The target is an actinomycete siderophore-interacting protein C-terminal domain-containing protein, possibly just one domain of it.

Target sequence: MGSKFRLPDPLPSEFIIFGDTASLSAINSLLDAIGDTPARVWLEWQRESDRDIPVHVSDTVTVTWLERINDGQLLREIAEQITCPPGAFAWVGCDGLTTRSIMQTIRGRHALPKTSIKAQAYWK

Starting nanobody, numbered sequentially rather than by an antibody scheme: QVQLVESGGGLVQTGDSLRLSCAASGRTFSLDIMGWFRQAPGKERELVAAILVLISRTYYADFAKGRFTISRDNAKNMLYLRMSSLKPEDTAVYYCAALGNSRFFLEPGSFAYWGQGTQVTVSS

In silico complex, binder last:
Amino acid sequence: MGSKFRLPDPLPSEFIIFGDTASLSAINSLLDAIGDTPARVWLEWQRESDRDIPVHVSDTVTVTWLERINDGQLLREIAEQITCPPGAFAWVGCDGLTTRSIMQTIRGRHALPKTSIKAQAYWK
Amino acid sequence: QVQLVESGGGLVQTGDSLRLSCAASGRTFSLDIMGWFRQAPGKERELVAAILVLISRTYYADFAKGRFTISRDNAKNMLYLRMSSLKPEDTAVYYCAALGNSRFFLEPGSFAYWGQGTQVTVSS
């Protein structure tokens, strides 16, 4: 088991997750660990077959696969428009630029504190 | 837990316009992706249009481009399909649908919630 990422304690009211196939294994580990905590997951795909990779969903988890266009435009737009309720935790595991952009949006526009954000680039 | 109810179908003539409506209700409502599908007698159900609700990004089948417009009123939980320049080949039962916990794949199998359908008949 990867022991370097620790779940927030206490668990947040909801997880807001951005990723792609490079981070999906880590996302599935997170989804396995969070029990009934709600999560909204947005994943980029580049090849149609990417969408065949299993996501460990539950009744409290929603997953939306989106085509990668314009270097991550759709995920950046979603990050701008989502509602981040108080107590939410954001997990961002995309390419370098997309990860940085989403992290900046969540910290700035949505005012989520650094302690409620895990942002890690998975590729360039 | 999501109910979808279509209305606005009917008999119209070639060249007419028609607006279909879909009322969404329920305690758990998927707001990520909604769409319209149609099924003509003897054919498989096919996508007409879909909308990624959060950022208002729309997708259209080739036969619908330039003639049909999907839109959503979030305050009223309504999804619309405005159809113009109708042709006899547009005759079908039209269904409102919403995506569940599945990958974004604009096929009927990716949608978890369906309305009862509304008949549109276009005469020559």

All structures and effects described here are computed predictions, not measurements.

The first mutant carries I55F in the nanobody's CDR2, where Ile55 rests against the target's Glu77, Ile78 and Gln81. It ranks far lower than the starting design, which remains the running best. No reliable binding mode emerges, suggesting that a rigid aromatic ring fits this helical surface less well than a compact aliphatic side chain.

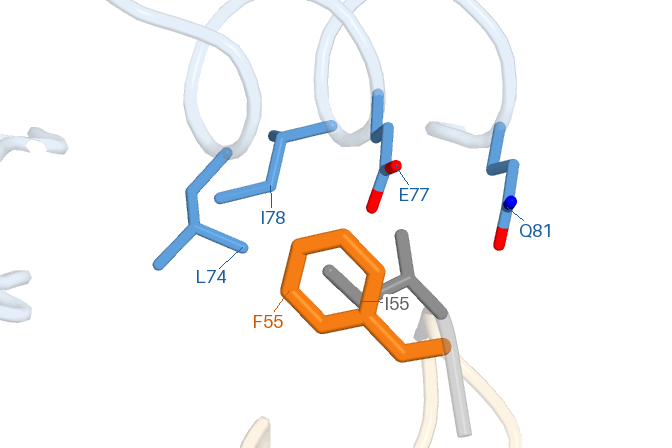
I55F beside target Leu74, Glu77, Ile78 and Gln81, with the old side chain gray, the new one orange and target residues blue. These views use one predicted model apiece and draw its polar contacts as dashes; the description keeps to bonds found in a majority of the models.

R103W changes a CDR3 arginine that lies against the target's Arg51, hydrogen-bonds to its backbone and forms a salt bridge with target Asp52. The mutation is computed to be unfavorable and is dropped. The model cannot place this mutant with confidence. Tryptophan is bulky and uncharged, and probably suits this polar patch poorly.

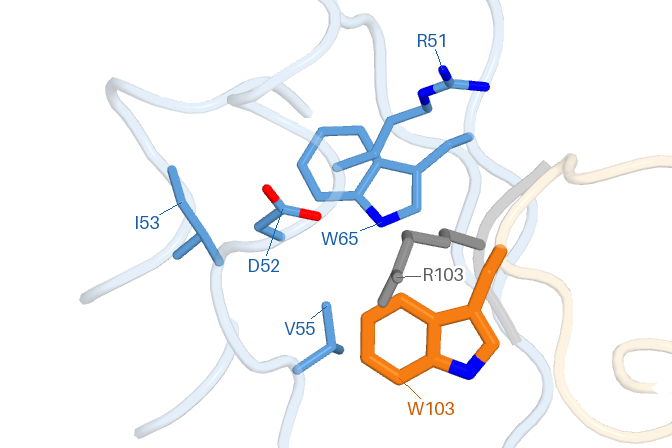
R103W with target Arg51, Asp52, Ile53, Val55 and Trp65.

Next door in CDR3, S102G removes a serine side chain from a position that only grazes the target's Val63. This mutant scores above the starting design and becomes the running best. Gly102 now makes a backbone-to-backbone hydrogen bond with Val63. The likely gain is a loop conformation that meets the target's strand more closely, through a bond that needs no side chain.

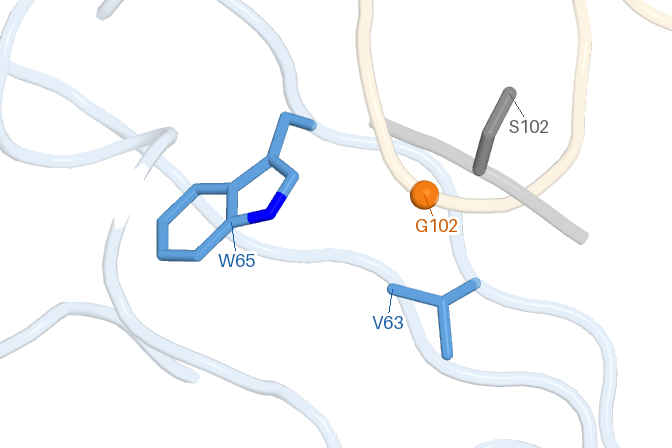
S102G with target Val63 and Trp65.

L52E puts a carboxylate in CDR2 where the nanobody's Leu52 packs against the target's Leu66. It is predicted to be severely damaging, so leucine stays. The complex no longer has a dependable pose. Pressing a charge against a hydrophobic side chain costs it water without offering a partner, which may account for the result.

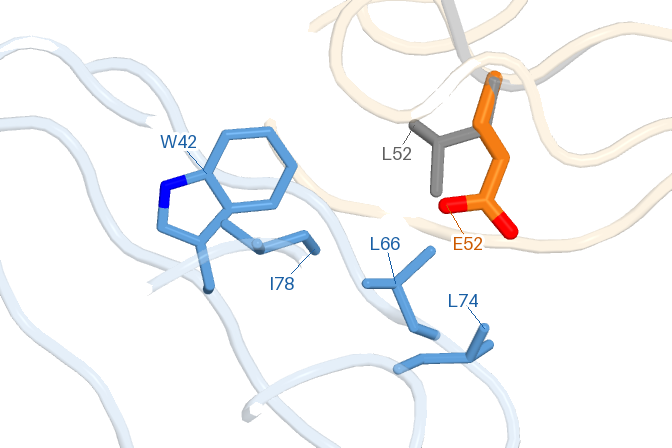
L52E, overlaid on the earlier design's pose, with target Trp42, Leu66, Leu74 and Ile78.

L54I swaps one isomer for another at a CDR2 position that, in the running best, contacts the target's Trp42, Gln81 and Ile82. The mutant ranks higher and is carried forward. Ile54 keeps those partners and also reaches target Ile78. In CDR3, Gly102 gains a backbone hydrogen bond with target Trp65, and Arg103 bonds to the backbones of target Arg51 and Ile53. Moving the branch point probably improves the fit between strand and helix, letting the rest of the nanobody settle.

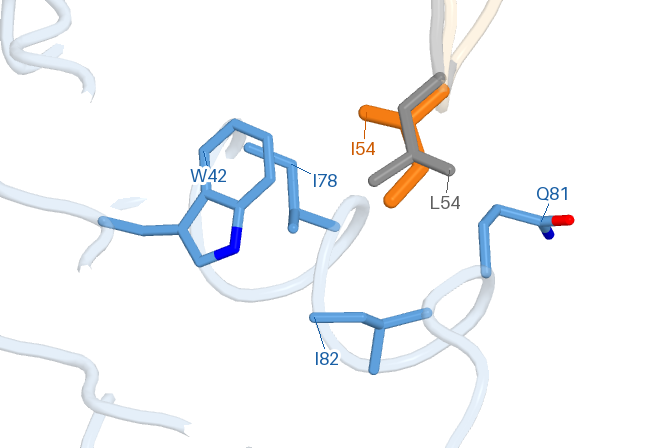
L54I with target Trp42, Ile78, Gln81 and Ile82.

G100I adds a branched side chain to a CDR3 glycine that has only marginal contact with the target's Val63. It scores far below the running best and is discarded. Ile100 merely brushes target Thr62. The nanobody's Arg103 gains a salt bridge with target Asp52 but loses its bond to target Ile53, while its Phe105 leaves target Trp45 and its Glu107 loses a salt bridge with target Arg51. Such scattered changes suggest that glycine helps the loop take its shape, even though it hardly meets the target.

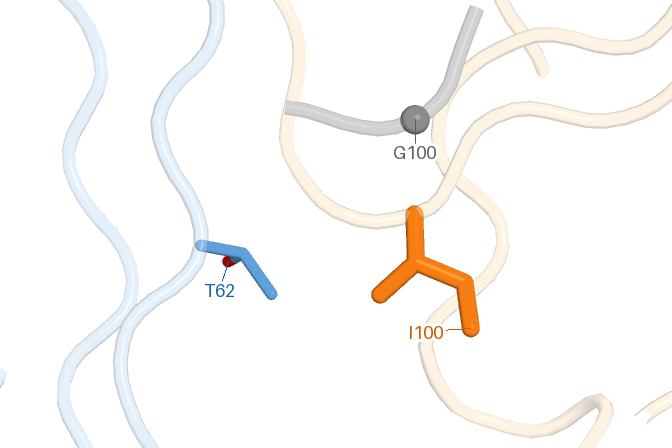
G100I with target Thr62.

I54Y brings an aromatic ring to the CDR2 position nestled among the target's Trp42, Ile78, Gln81 and Ile82. The change is computed to be strongly unfavorable, and Ile54 is retained. No trustworthy pose is found. A site that accepts leucine and isoleucine may simply lack room for tyrosine and its hydroxyl.

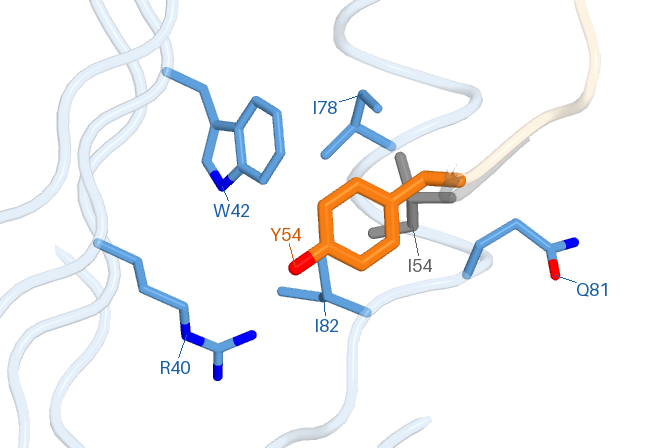
I54Y with target Arg40, Trp42, Ile78, Gln81 and Ile82.

L52T places a small, polar, uncharged residue at the nanobody's contact with target Leu66. This mutant ranks far lower, leaving the running best as it is. Its placement on the target is again uncertain. Since threonine and glutamate both fare badly, unwanted charge cannot be the whole explanation, and the position seems to need leucine's hydrophobic reach.

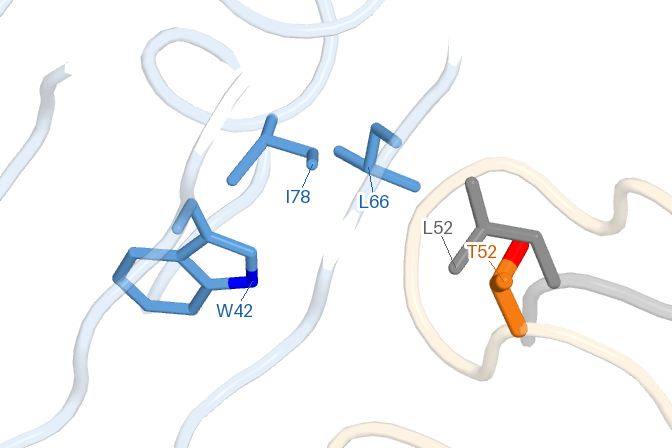
L52T with target Trp42, Leu66 and Ile78.

R57M exchanges a CDR2 arginine, which lies against the target's Leu74, for a long neutral side chain. The prediction is that it is highly damaging, and it is not kept. Met57 still touches Leu74, but the nanobody shifts. Its Asn101 loses a hydrogen bond to the backbone of target Val63, and its Gly102 loses the backbone bonds with target Val63 and Trp65, although its Phe104 gains contact with Trp65. The charged tip may help set the orientation, but the contacts at position 57 do not show how.

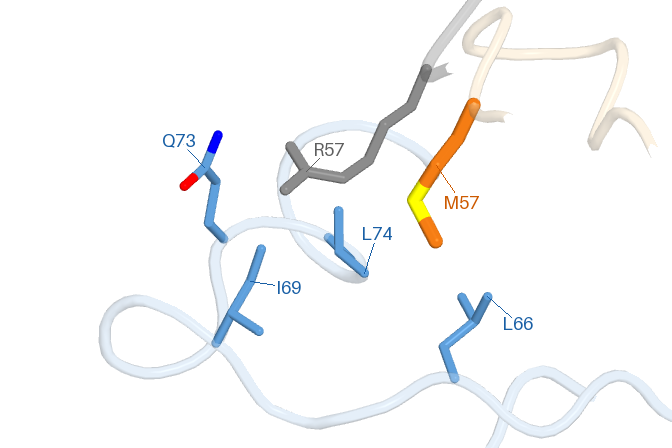
R57M with target Leu66, Ile69, Gln73 and Leu74.

In CDR1, D32N turns an aspartate that now packs against the target's Trp42 into its neutral amide. The mutation is predicted to be advantageous and joins the running best. Asn32 keeps the Trp42 contact and adds a hydrogen bond to target Thr64, while the nanobody's Arg27 bonds to the backbone of target Asp59. An amide can both donate and accept hydrogen bonds, and it probably sits beside an aromatic ring at less cost than a carboxylate.

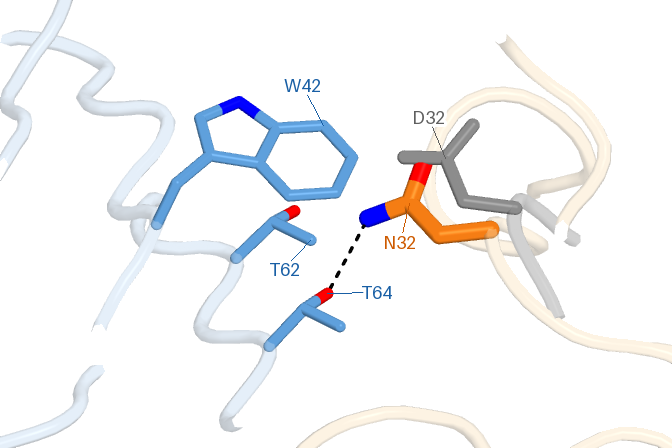
D32N with target Trp42, Thr62 and Thr64.

The next mutant combines F29L and N32P in CDR1. The nanobody's Phe29 only skims target Thr62, whereas its Asn32 contacts target Trp42 and hydrogen-bonds to target Thr64. The pair scores below the running best, and neither mutation is adopted. Leu29 has no consistent partner, Pro32 keeps only the Trp42 contact, and the bond from nanobody Arg27 to target Asp59 disappears. The lost hydrogen bonds are a plausible cause, but the two mutations' effects cannot be separated.

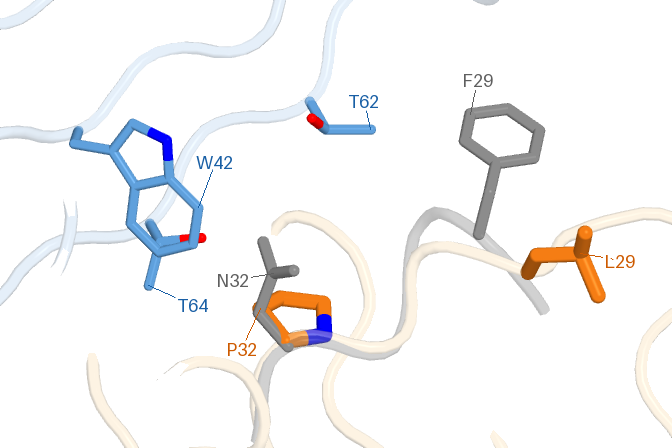
F29L and N32P with target Trp42, Thr62 and Thr64.

R57K substitutes lysine for the CDR2 arginine resting on target Leu74. It is predicted to be tolerated, ranking about level with the running best, which keeps arginine. Lys57 makes the same contact. Set beside methionine, which also reaches Leu74, this suggests that a positive charge matters here and that either basic residue can supply it.

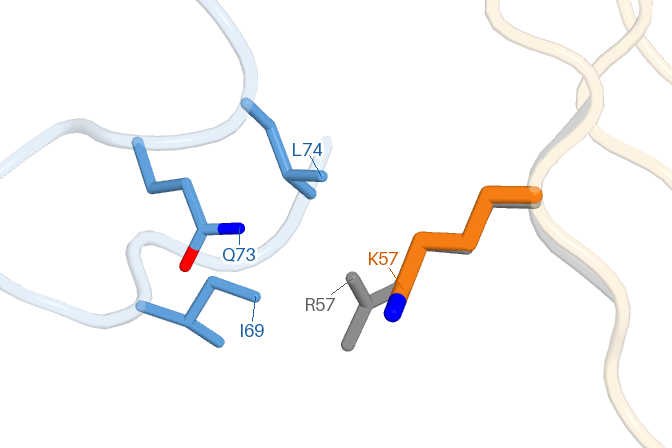
R57K with target Ile69, Gln73 and Leu74.

N32W enlarges the CDR1 residue that touches target Trp42 and hydrogen-bonds to target Thr64. The mutant ranks much lower and is set aside. Trp32 packs against the target's Arg40 and Trp42 and bonds to its Thr62 instead of Thr64. However, the nanobody's Arg27 loses its bond to target Asp59, and its Phe104 loses both a backbone bond with target Trp65 and contact with target Leu66. The large ring probably makes its local contacts at the expense of the fit elsewhere.

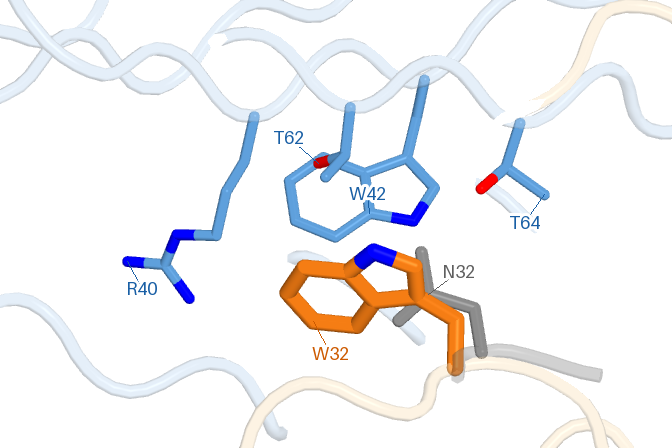
N32W with target Arg40, Trp42, Thr62 and Thr64.

G102D and R103K arrive together in CDR3. Beforehand, Gly102 pairs its backbone with the target's Val63 and Trp65, while Arg103 bonds to the backbones of target Arg51 and Ile53 and lies against target Arg51 and Trp65. The combination is computed to be favorable and becomes the running best. Asp102 keeps the backbone bond with Val63, hydrogen-bonds to Trp65 and packs against target Val55, Val57 and Val63. Lys103 is left just grazing Trp65. The nanobody's Phe104 gives up its backbone bond with Trp65 and its contact with target Leu66, and moves onto target Trp45, Asp50 and Arg51. The loop appears to find a better arrangement, although neither mutation can be credited alone.

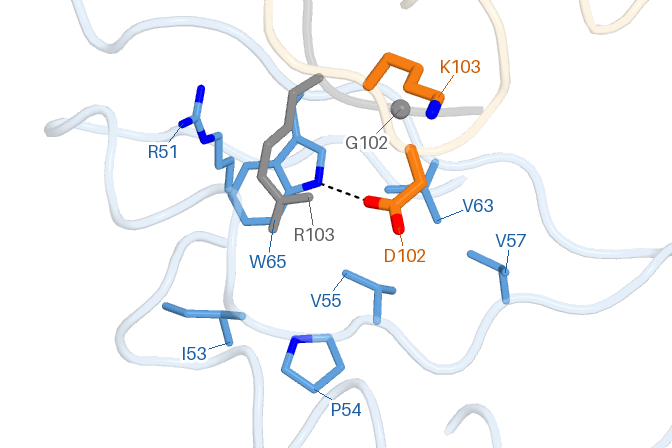
G102D and R103K with target Arg51, Ile53, Pro54, Val55, Val57, Val63 and Trp65.

I33V trims a carbon from a CDR1 residue in light contact with the target's Thr64 and Leu66. It scores below the running best, so isoleucine remains. Val33 only brushes Thr64, and nanobody Glu107 gains a salt bridge with target Arg51. These contacts do little to explain the drop, though Ile33 may support the neighboring loops.

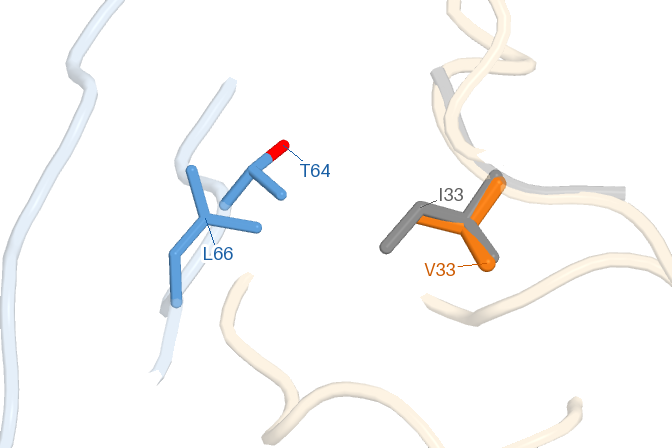
I33V with target Thr64 and Leu66.

F105W expands the CDR3 ring that packs against the target's Trp45, Glu48 and Arg51. The mutant ranks lower and is not carried forward. Trp105 leaves those partners and makes only glancing contact with target Leu66, as though the larger ring cannot fit where phenylalanine sits.

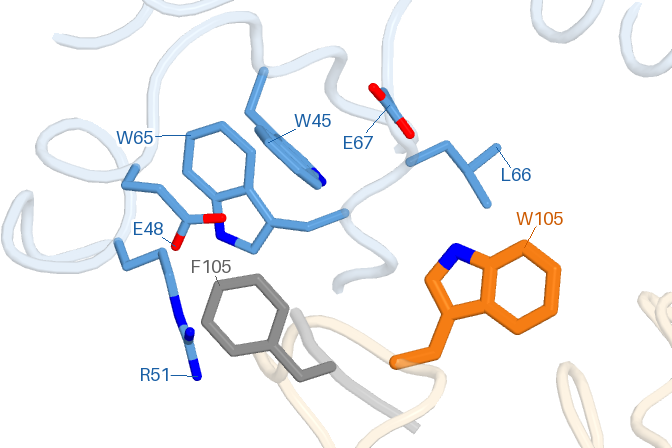
F105W with target Trp45, Glu48, Arg51, Trp65, Leu66 and Glu67.

F105L tries an aliphatic side chain against the same target residues, Trp45, Glu48 and Arg51. This is computed to be very unfavorable, and Phe105 stays. Leu105 retains only Arg51. The nanobody's Lys103 gains contact with Arg51 and a salt bridge with target Asp52, and its Phe104 forms a backbone hydrogen bond to Arg51. Its Asp102, however, loses target Val55 and Val57 and the backbone bond with target Val63. A flat ring of phenylalanine's size seems to hold the loop in place.

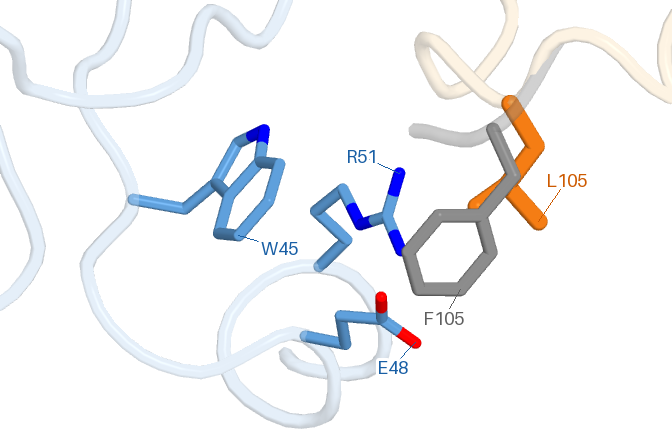
F105L with target Trp45, Glu48 and Arg51.

F104I replaces the adjacent CDR3 ring, which contacts the target's Trp45, Asp50, Arg51 and Trp65. The mutant scores far below the running best and is dropped. Ile104 touches only Arg51, while nanobody Asp102 parts from target Val55 and Val63, and nanobody Phe105 from target Trp45. Isoleucine lacks a broad aromatic face to lay against tryptophan and arginine, and its neighbors probably depend on that support.

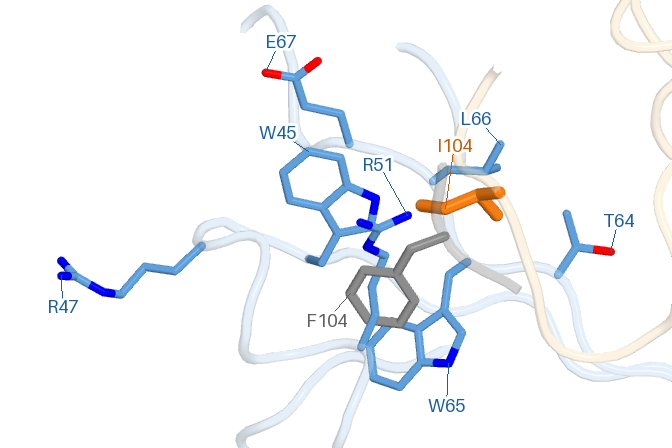
F104I with target Trp45, Arg47, Arg51, Thr64, Trp65, Leu66 and Glu67.

The best design overall carries D32N, L54I, G102D and R103K. It ranks far higher than the starting nanobody, and its interface is predicted with confidence.

Final sequence: QVQLVESGGGLVQTGDSLRLSCAASGRTFSLNIMGWFRQAPGKERELVAAILVIISRTYYADFAKGRFTISRDNAKNMLYLRMSSLKPEDTAVYYCAALGNDKFFLEPGSFAYWGQGTQVTVSS

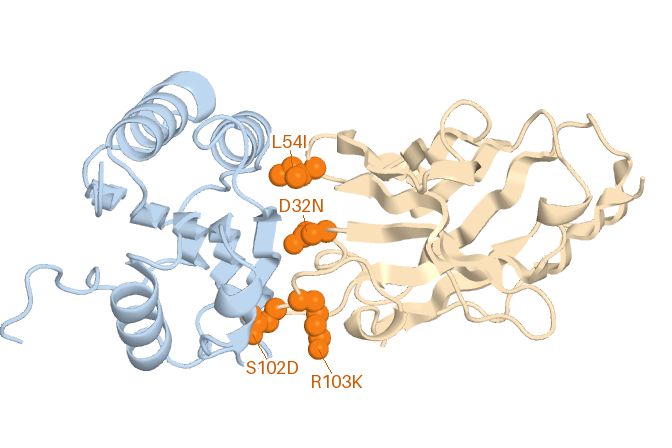
The final complex, with the target pale blue, the nanobody pale orange and the side chains that differ from the start as orange spheres.

For this target, the predictions favor aliphatic side chains in CDR2: Leu52 against target Leu66, Ile54 among target Trp42, Ile78, Gln81 and Ile82, and Ile55 on the helix at target Glu77, Ile78 and Gln81. Nanobody position 57, beside target Leu74, does best with a long basic residue. In CDR1, they favor a small neutral amide at 32, meeting target Trp42 and Thr64, and isoleucine over valine at 33.

In CDR3, they favor glycine at 100, with Asn101 and Asp102 hydrogen-bonding along the target strand from Val61 to Trp65, and Asp102 accompanied by Lys103. Phe104 and Phe105 supply the aromatic faces that meet target Trp45 and Arg51. The predictions argue against polar residues at nanobody position 52, methionine at 57, aliphatic replacements for either of these phenylalanines, and larger rings at 32, 54, 55, 103 or 105. They also caution against valuing a new salt bridge or hydrogen bond when it comes with lost contacts along CDR3.